# Fitting a nanobody to a bacterial MmcQ/YjbR protein

The surface this nanobody covers is mostly helical, mixing acidic side chains with tyrosines, aliphatic residues and a few lysines. It belongs to a bacterial DNA-binding protein of the MmcQ/YjbR family, and the sequence used may be a single domain.

Target: MQKKSLDKFLLSKPCSKKEFPFGEEITVFKVKNKMFALYWIEEGLIRINLKCDPNDALAYREIYSSVIEGYHMNKKYWNTIILDKSIDNKIIKEMINESYNLVVEKLTKKQKEEIKLNKC

Starting nanobody: EVQLVESGGGVVQPGGSLRLSCAASGSSISSLKLYWYRQAAGIERELIATIFLGGSIYYVDSVKGRFTISRDNSENTMYLQMNSLRAEDTGLYYCAAKENSLLSVKTYWGQGTLVTVSS

A model of the two together, with the target as the first chain:
């Protein structure tokens, strides 16, 4: 998936905001100030960190060689995905949806309600 | 609310086959992550197979090549085809489903169906 399409999809998530808290080299996406994705370019490939349930995280790492332990993240709850075209874009989008929904699930009841009403 | 009911458990000889079913109600299985677990006596429940929403399929090594997870959206039912059964496959088999939406990431469990592999 190319950077332009990835950014468009990440921004399509309700109340998603793009930020650069670690400088321009790392692109961070947050919902209600909580990170649900971050990516950087390394050796010409996008690498993206996504939140995942622990057992699903381990299963994805077994299925895909381009899914590895989360770089500089809690490795129990985060994977790094190397966008080397070995994983179908449909699957990458579902992993993003999973990460976004896991982060939103942990928000307060008020924050969840605000997201539903598109009040960011 | 999602409800899951397993069926198809029974007694089978080593080398035999069995097909488990997991009928879902309350939501379409096309919108759920789907899992099979098993539990032998005195052991913690073990994940054995997964269908992810994107269509990725996972099997634990001990069942690869012998078990096949599948789903039929029109019957709202998940299946586990178990071939070349071994004594160590004996246990209580559970299906599970997980929602992945803005509104819910809740996990639902069936009550289990018993599989006994013995001569």
């Amino acid at each position: 998936m190319q950077k332009k399409s990835l950014d468009k999809f990440l921004l399509s998530k309700p109340c998603s905001k793009k930020e650069f808290p670690f400088g321009e080299e790392i692109t961070v996406f947050k919902v209600k100030n909580k990170m649900f994705a971050l990516y950087w370019i390394e050796e010409g490939l996008i690498r993206i960190n996504l939140k995942c349930d622990p057992n699903d995280a381990l299963a994805y790492r077994e299925i895909y060689s381009s899914v590895i332990e989360g770089y500089h993240m809690n490795k129990k709850y985060w994977n790094t995905i190397i966008l080397d075209k070995s994983i179908d874009n449909k699957i990458i989008k579902e992993m993003i949806n999973e990460s976004y929904n896991l982060v939103v699930e942990k928000l307060t009841k008020k924050q969840k309600e605000e997201i539903k009403l598109n009040k960011c | 609310e999602v409800q899951l009911v397993e069926s198809g458990g029974g007694v089978v000889q080593p080398g035999g086959s069995l097909r488990l079913s997991c009928a879902a109600s309350g939501s379409s299985i096309s919108s759920l992550k789907l899992y099979w677990y098993r539990q032998a006596a005195g052991i913690e429940r073990e994940l054995i197979a997964t269908i992810f929403l994107g269509g990725s399929i996972y099997y634990v090594d001990s069942v690869k090549g012998r078990f096949t997870i599948s789903r039929d959206n029109s019957e709202n039912t998940m299946y586990l085809q178990m071939n070349s059964l071994r004594a160590e496959d004996t246990g209580l088999y559970y299906c599970a489903a997980k929602e992945n939406s803005l509104l819910s990431v809740k996990t639902y469990w069936g009550q289990g169906t018993l599989v006994t592999v013995s001569s």

Numbering runs sequentially along each chain, without an antibody scheme. The structures and the direction of every binding change are computed, and none has been checked by measurement. Each round makes replacements in the best nanobody so far, the incumbent, and is judged against it.

## Round 1: Positions 98 and 102

Changing lysine 98 to asparagine and leucine 102 to isoleucine, both in the CDR3 loop, is predicted to leave binding about the same. Position 98 gives up its salt bridge to target Asp53, while 102 trades packing against target Tyr100 and Val104 for a backbone hydrogen bond to Asn101. The starting design remains the incumbent.

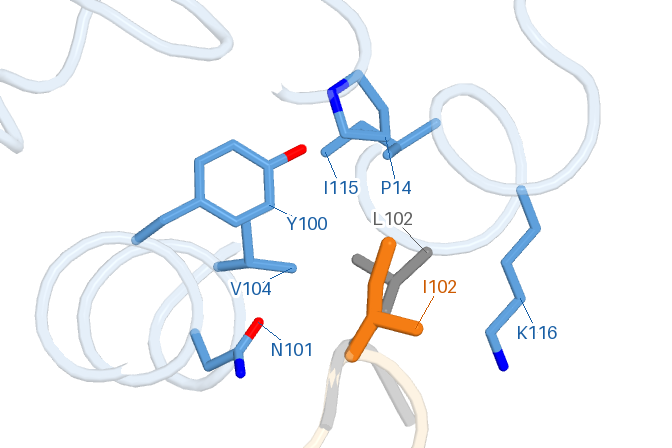
Leucine 102 (gray) to isoleucine (orange), with target residues including Tyr100, Asn101 and Val104 in blue. Only one of the repeated predictions is pictured each time, with dashes for its possible hydrogen bonds; a bond that most other predictions lack is treated as absent in the text.

## Round 2: Positions 35 and 105

Tyrosine 35 to histidine in CDR1, with valine 105 to asparagine in CDR3, makes little predicted difference, and neither is kept. The shorter histidine loses the hydrogen bond to target Asp56. The new asparagine forms one with target Glu105, which may compensate.

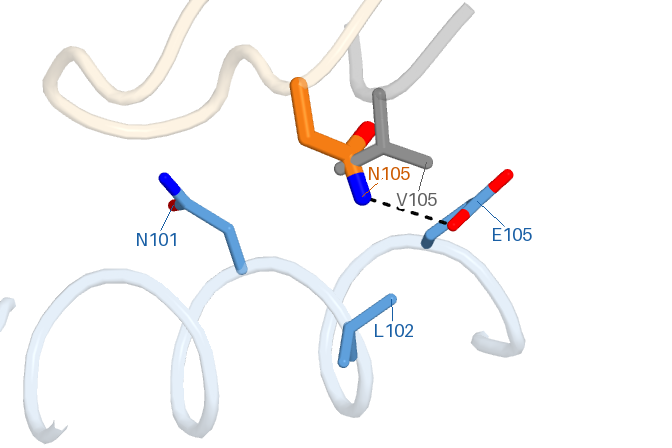
Valine 105 to asparagine beside target Asn101, Leu102 and Glu105.

## Round 3: Positions 100 and 103

With asparagine 100 to histidine and leucine 103 to aspartate in CDR3, predicted binding holds level, so the incumbent stays. Histidine leaves target Glu98 and Asn101 to hydrogen-bond with Asp53. Aspartate turns a packing contact with target Lys116 into a salt bridge, and the exchanges appear to balance.

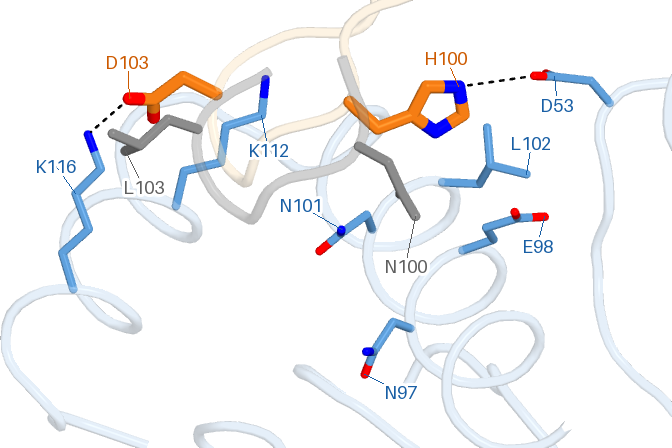
Asparagine 100 to histidine and leucine 103 to aspartate, with target Asp53, Asn101 and Lys116.

## Round 4: Positions 52 and 102

Phenylalanine 52 to leucine in CDR2, together with leucine 102 to aspartate, is predicted to improve binding. Their own contacts do not explain why: Leu52 loses target Ile63, and Asp102 has no lasting partner. Nearby, however, binder Leu103 gains target Tyr100 and binder Val105 gains target Leu102, so CDR3 may be settling more favorably. This variant becomes the incumbent.

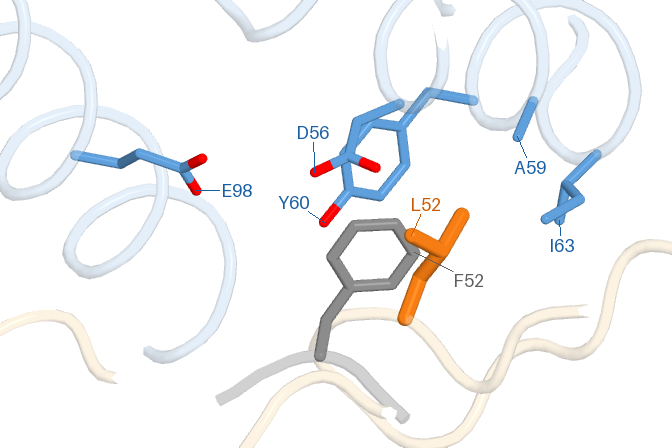
Phenylalanine 52 to leucine among target Asp56, Ala59, Tyr60 and Ile63.

## Round 5: Positions 52 and 101

Returning leucine 52 to phenylalanine while changing serine 101 to valine in CDR3 improves predicted binding. The ring again reaches target Ile63 as well as Asp56, Ala59 and Tyr60. Valine only grazes target Asn101 in this model, where serine made a backbone hydrogen bond. Fuller coverage of the helix is a plausible cause, though neither replacement is isolated. Both carry forward.

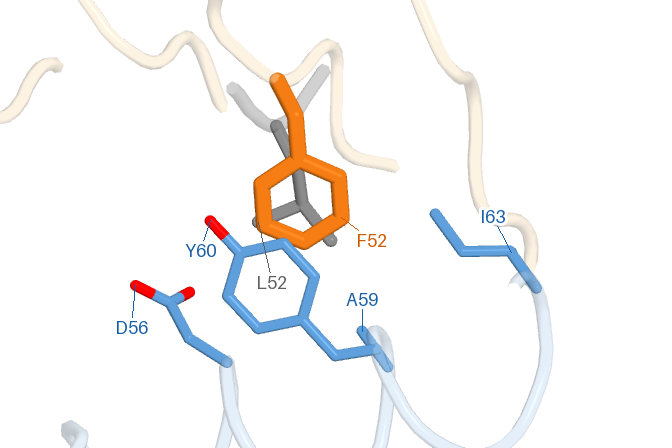
Leucine 52 to phenylalanine with target Asp56, Ala59, Tyr60 and Ile63.

## Round 6: Positions 55 and 56

In CDR2, glycine 55 to asparagine and serine 56 to proline are predicted to improve binding, and both join the incumbent. Position 55 has no persistent target contact before or after. Proline exchanges serine's hydrogen bond to target Tyr64 for nonpolar contact with Ile63, and its ring may stiffen the loop. Elsewhere, binder Lys33 and Asn100 gain hydrogen bonds to target Tyr60 and Glu94, respectively.

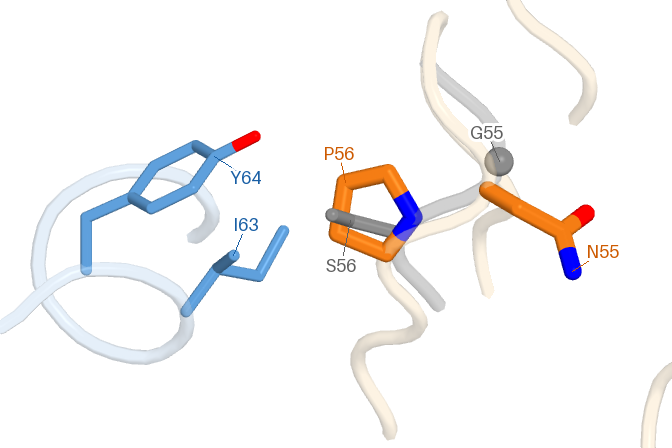
Serine 56 to proline and glycine 55 to asparagine, with target Ile63 and Tyr64.

## Round 7: Positions 53 and 56

Leucine 53 to tyrosine plus proline 56 to valine, both in CDR2, is predicted to impair binding, and the pair is dropped. Tyrosine lies against target Glu94 as leucine did, and valine adds target Tyr64. Binder Phe52 slips off target Ile63, but these shifts alone do not clearly explain the decline.

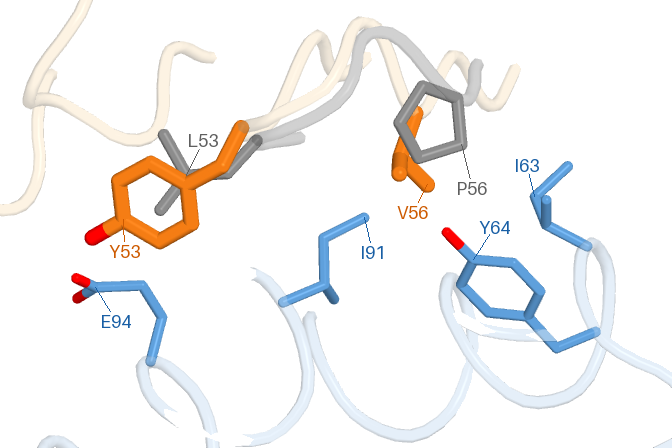
Proline 56 to valine and leucine 53 to tyrosine near target Ile63, Tyr64 and Glu94.

## Round 8: Positions 100 and 103

Asparagine 100 to arginine and leucine 103 to valine are predicted to impair binding severely. In the incumbent, Leu103 now nestles among target Tyr100, Val104, Ile115 and Lys116, and the shorter valine loses that whole patch. Arginine forms a salt bridge with target Glu94, but sacrifices asparagine's hydrogen bond to that residue's backbone and brings positive charge near target Lys90. Either could be costly, and both are discarded.

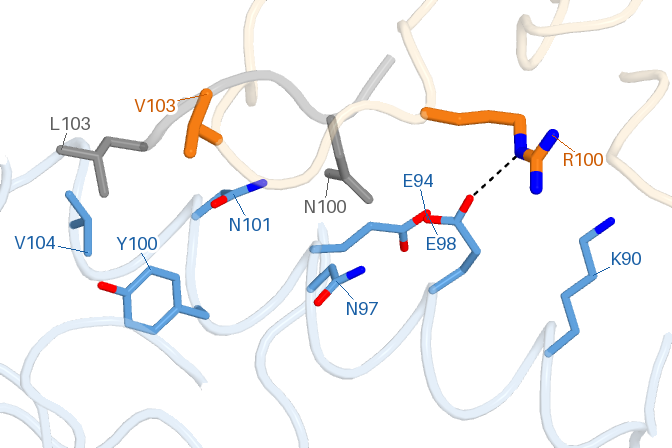
Leucine 103 to valine and asparagine 100 to arginine, with target Lys90, Glu94, Tyr100 and Val104.

## Round 9: Positions 29 and 53

Isoleucine 29 to leucine in CDR1 and leucine 53 to isoleucine leave predicted binding essentially unchanged. Neither residue at 29 engages the target steadily. Ile53 only brushes target Tyr64, Ile91 and Glu94, suggesting that leucine's firmer contact with Glu94 matters little. The incumbent stands.

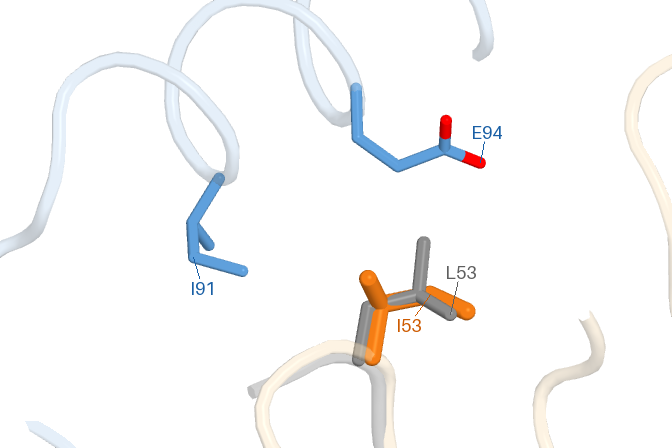
Leucine 53 to isoleucine beside target Ile91 and Glu94.

## Round 10: Positions 58 and 104

For tyrosine 58 to methionine in CDR2 and serine 104 to arginine in CDR3, the prediction is no real change, and neither is adopted. Methionine covers the same target Ala59, Glu62 and Ile63, so an aromatic ring seems optional. Arginine adds contact with target Glu105 and preserves the backbone hydrogen bond to Asn101.

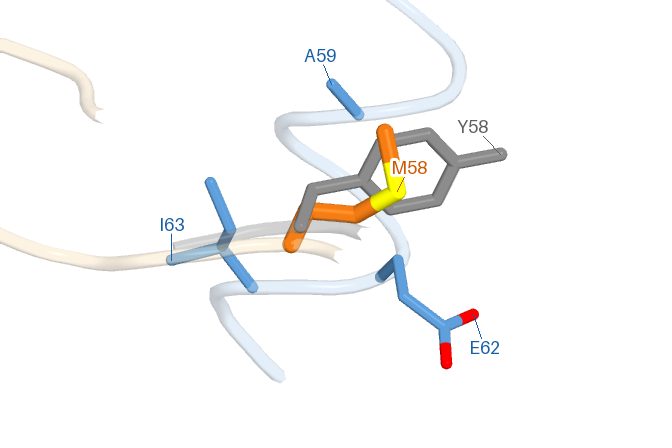
Tyrosine 58 to methionine against target Ala59, Glu62 and Ile63.

## Round 11: Positions 53 and 98

Pairing leucine 53 to isoleucine with lysine 98 to glutamate is predicted to impair binding, so the incumbent holds. Lysine formed salt bridges with target Asp53 and Asp56, whereas glutamate puts a negative charge beside Asp56. Ile53 still meets target Glu94 and was tolerated in round 9, making the charge reversal the likelier cause.

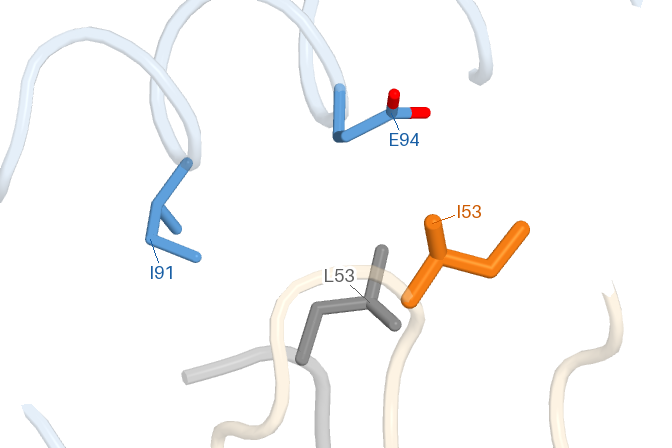
Leucine 53 to isoleucine, shown with target Ile91 and Glu94.

## Round 12: Positions 56 and 103

Proline 56 to tryptophan with leucine 103 to tyrosine greatly impairs predicted binding and is set aside. Yet contacts expand: tryptophan spreads from target Ile63 to neighbors including Tyr60, Tyr64 and Ile91, while tyrosine keeps leucine's partners and adds target Pro14. The bulky rings may disturb the overall fit, a reminder that touching more residues need not help.

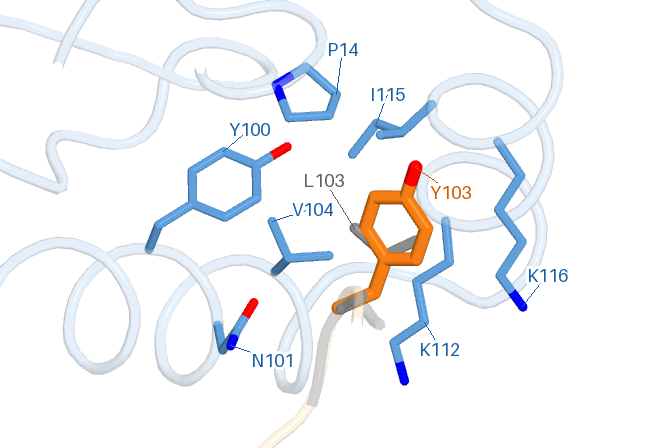
Leucine 103 to tyrosine among target Pro14, Tyr100, Val104, Ile115 and Lys116.

## Round 13: Positions 53 and 56

Leucine 53 to phenylalanine and proline 56 to alanine have little effect on predicted binding, leaving the incumbent in place. Phenylalanine still rests on target Glu94, and alanine touches Tyr64 as well as Ile63. Binder Phe52 loses target Ile63 here too, so that loss alone is unlikely to explain round 7.

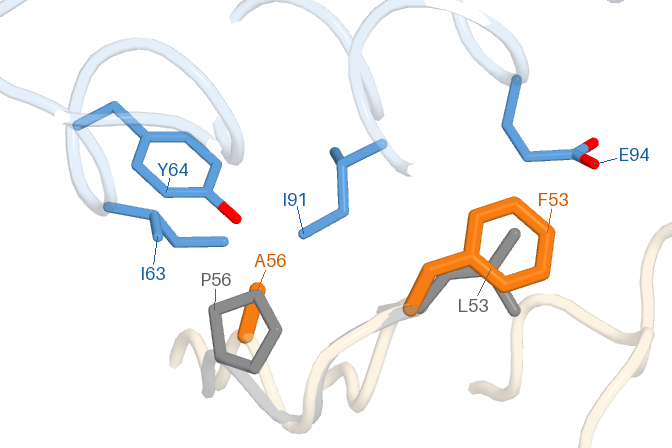
Leucine 53 to phenylalanine and proline 56 to alanine near target Ile63, Tyr64 and Glu94.

## Round 14: Positions 100 and 103

Changing asparagine 100 to glutamate and leucine 103 to tryptophan is predicted to impair binding sharply. Glutamate loses the hydrogen bonds to target Glu94 and sits near the like-charged Glu98. Tryptophan occupies leucine's patch and reaches target Pro14, but binder Ser104 and Val105 lose their backbone hydrogen bonds to the target, as though the ring displaces the loop. Neither replacement is kept.

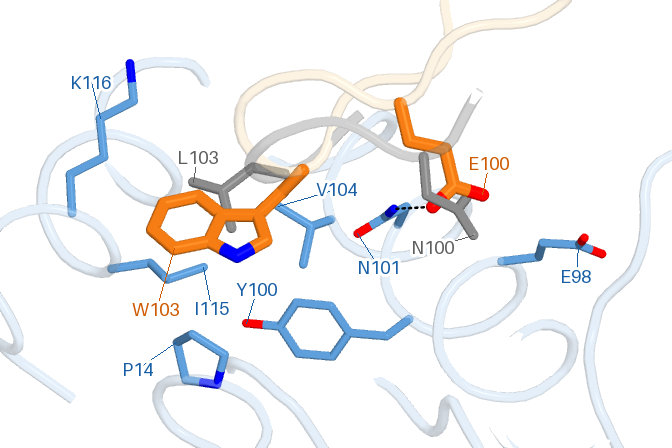
Leucine 103 to tryptophan and asparagine 100 to glutamate, with target Pro14, Glu98, Tyr100 and Val104.

## Round 15: Positions 52 and 56

Phenylalanine 52 to tyrosine and proline 56 to tryptophan impair predicted binding, and the incumbent continues. Both retain the earlier packing and add hydrogen bonds, to target Asp56 and Tyr64 respectively, so the contacts offer no clear explanation. Tryptophan at 56 also featured in round 12, which casts suspicion on its bulk.

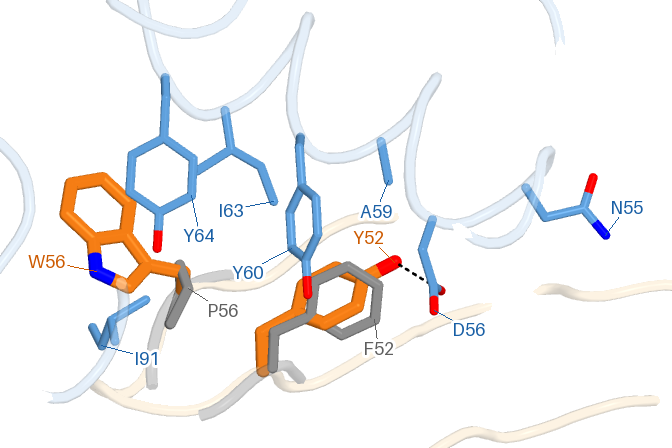
Phenylalanine 52 to tyrosine and proline 56 to tryptophan beside target Asp56, Tyr60, Ile63 and Tyr64.

## Round 16: Positions 103 and 105

Together, leucine 103 to phenylalanine and valine 105 to phenylalanine are predicted to impair binding and are not retained. Phe103 adds target Pro14, as the other rings did. Phe105 stays against target Leu102 but loses the backbone hydrogen bond to Glu105. Binder Asn100 also loses its packing against target Asn97 and Glu98, consistent with a crowded CDR3.

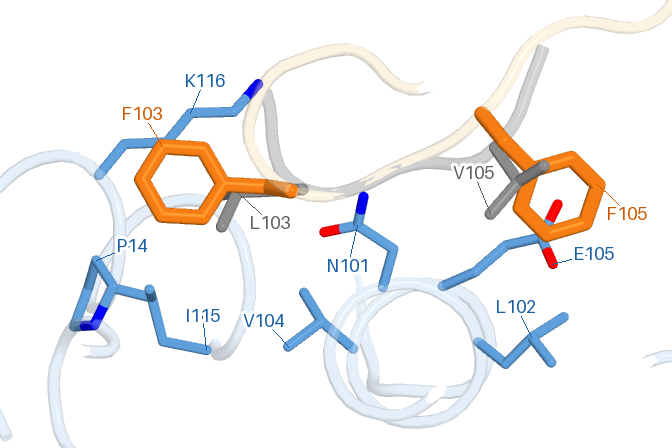
Leucine 103 and valine 105 each to phenylalanine, with target Pro14, Leu102, Val104 and Glu105.

## Round 17: Positions 52 and 100

Phenylalanine 52 to leucine with asparagine 100 to glutamine is predicted to impair binding, so the incumbent remains. Leucine again falls short of target Ile63. The longer glutamine moves its hydrogen bonds from target Glu94 to Glu98 and Asn101, and binder Ser104 loses its own bond to Asn101. Since Leu52 was part of the gain in round 4, it cannot simply take the blame.

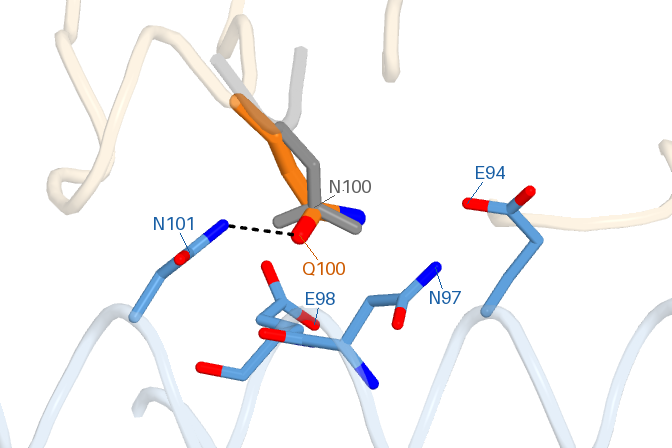
Asparagine 100 to glutamine among target Glu94, Asn97, Glu98 and Asn101.

## The resulting design

The round 6 variant is the best of the series, with a confidently modelled interface and far better predicted binding than the start. It differs from the start by glycine 55 to asparagine, serine 56 to proline, serine 101 to valine and leucine 102 to aspartate.

Final nanobody: EVQLVESGGGVVQPGGSLRLSCAASGSSISSLKLYWYRQAAGIERELIATIFLGNPIYYVDSVKGRFTISRDNSENTMYLQMNSLRAEDTGLYYCAAKENVDLSVKTYWGQGTLVTVSS

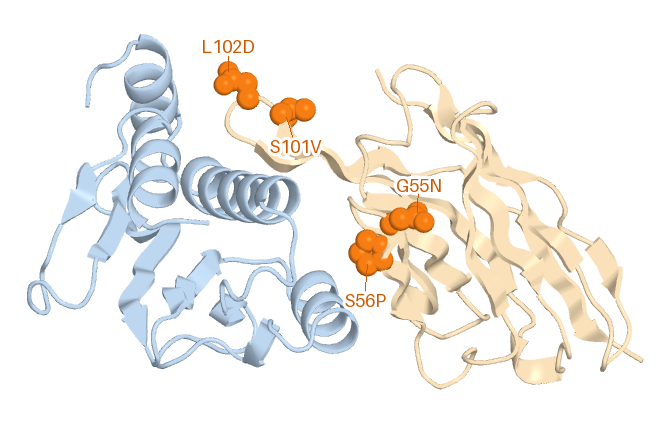
The final complex, with the target pale blue, the nanobody pale orange and side chains that differ from the start as orange spheres.

## What this target wants

Because replacements came in pairs, preferences at single positions are inferences. Around target Asp53 and Asp56, the predictions favor positive charge and hydrogen-bond donors, supplied by binder Lys33, Lys98 and Tyr35. Along the helix from target Ala59 to Ile63, they favor nonpolar cover: phenylalanine at binder position 52, tyrosine or methionine at 58, and a compact proline or alanine at 56.

In CDR3, they favor asparagine at 100, bonded to target Glu94, and leucine at 103, against target Tyr100, Val104, Ile115 and Lys116. Backbone hydrogen bonds to target Asn101 and Glu105 hold the surrounding loop. Once Leu103 occupies its patch, every pair that alters 100 or 103 is predicted to impair binding.

The choices to avoid in the binder, on these predictions, are glutamate at 98, long or charged side chains at 100, tryptophan at 56, and either valine or an aromatic ring at 103.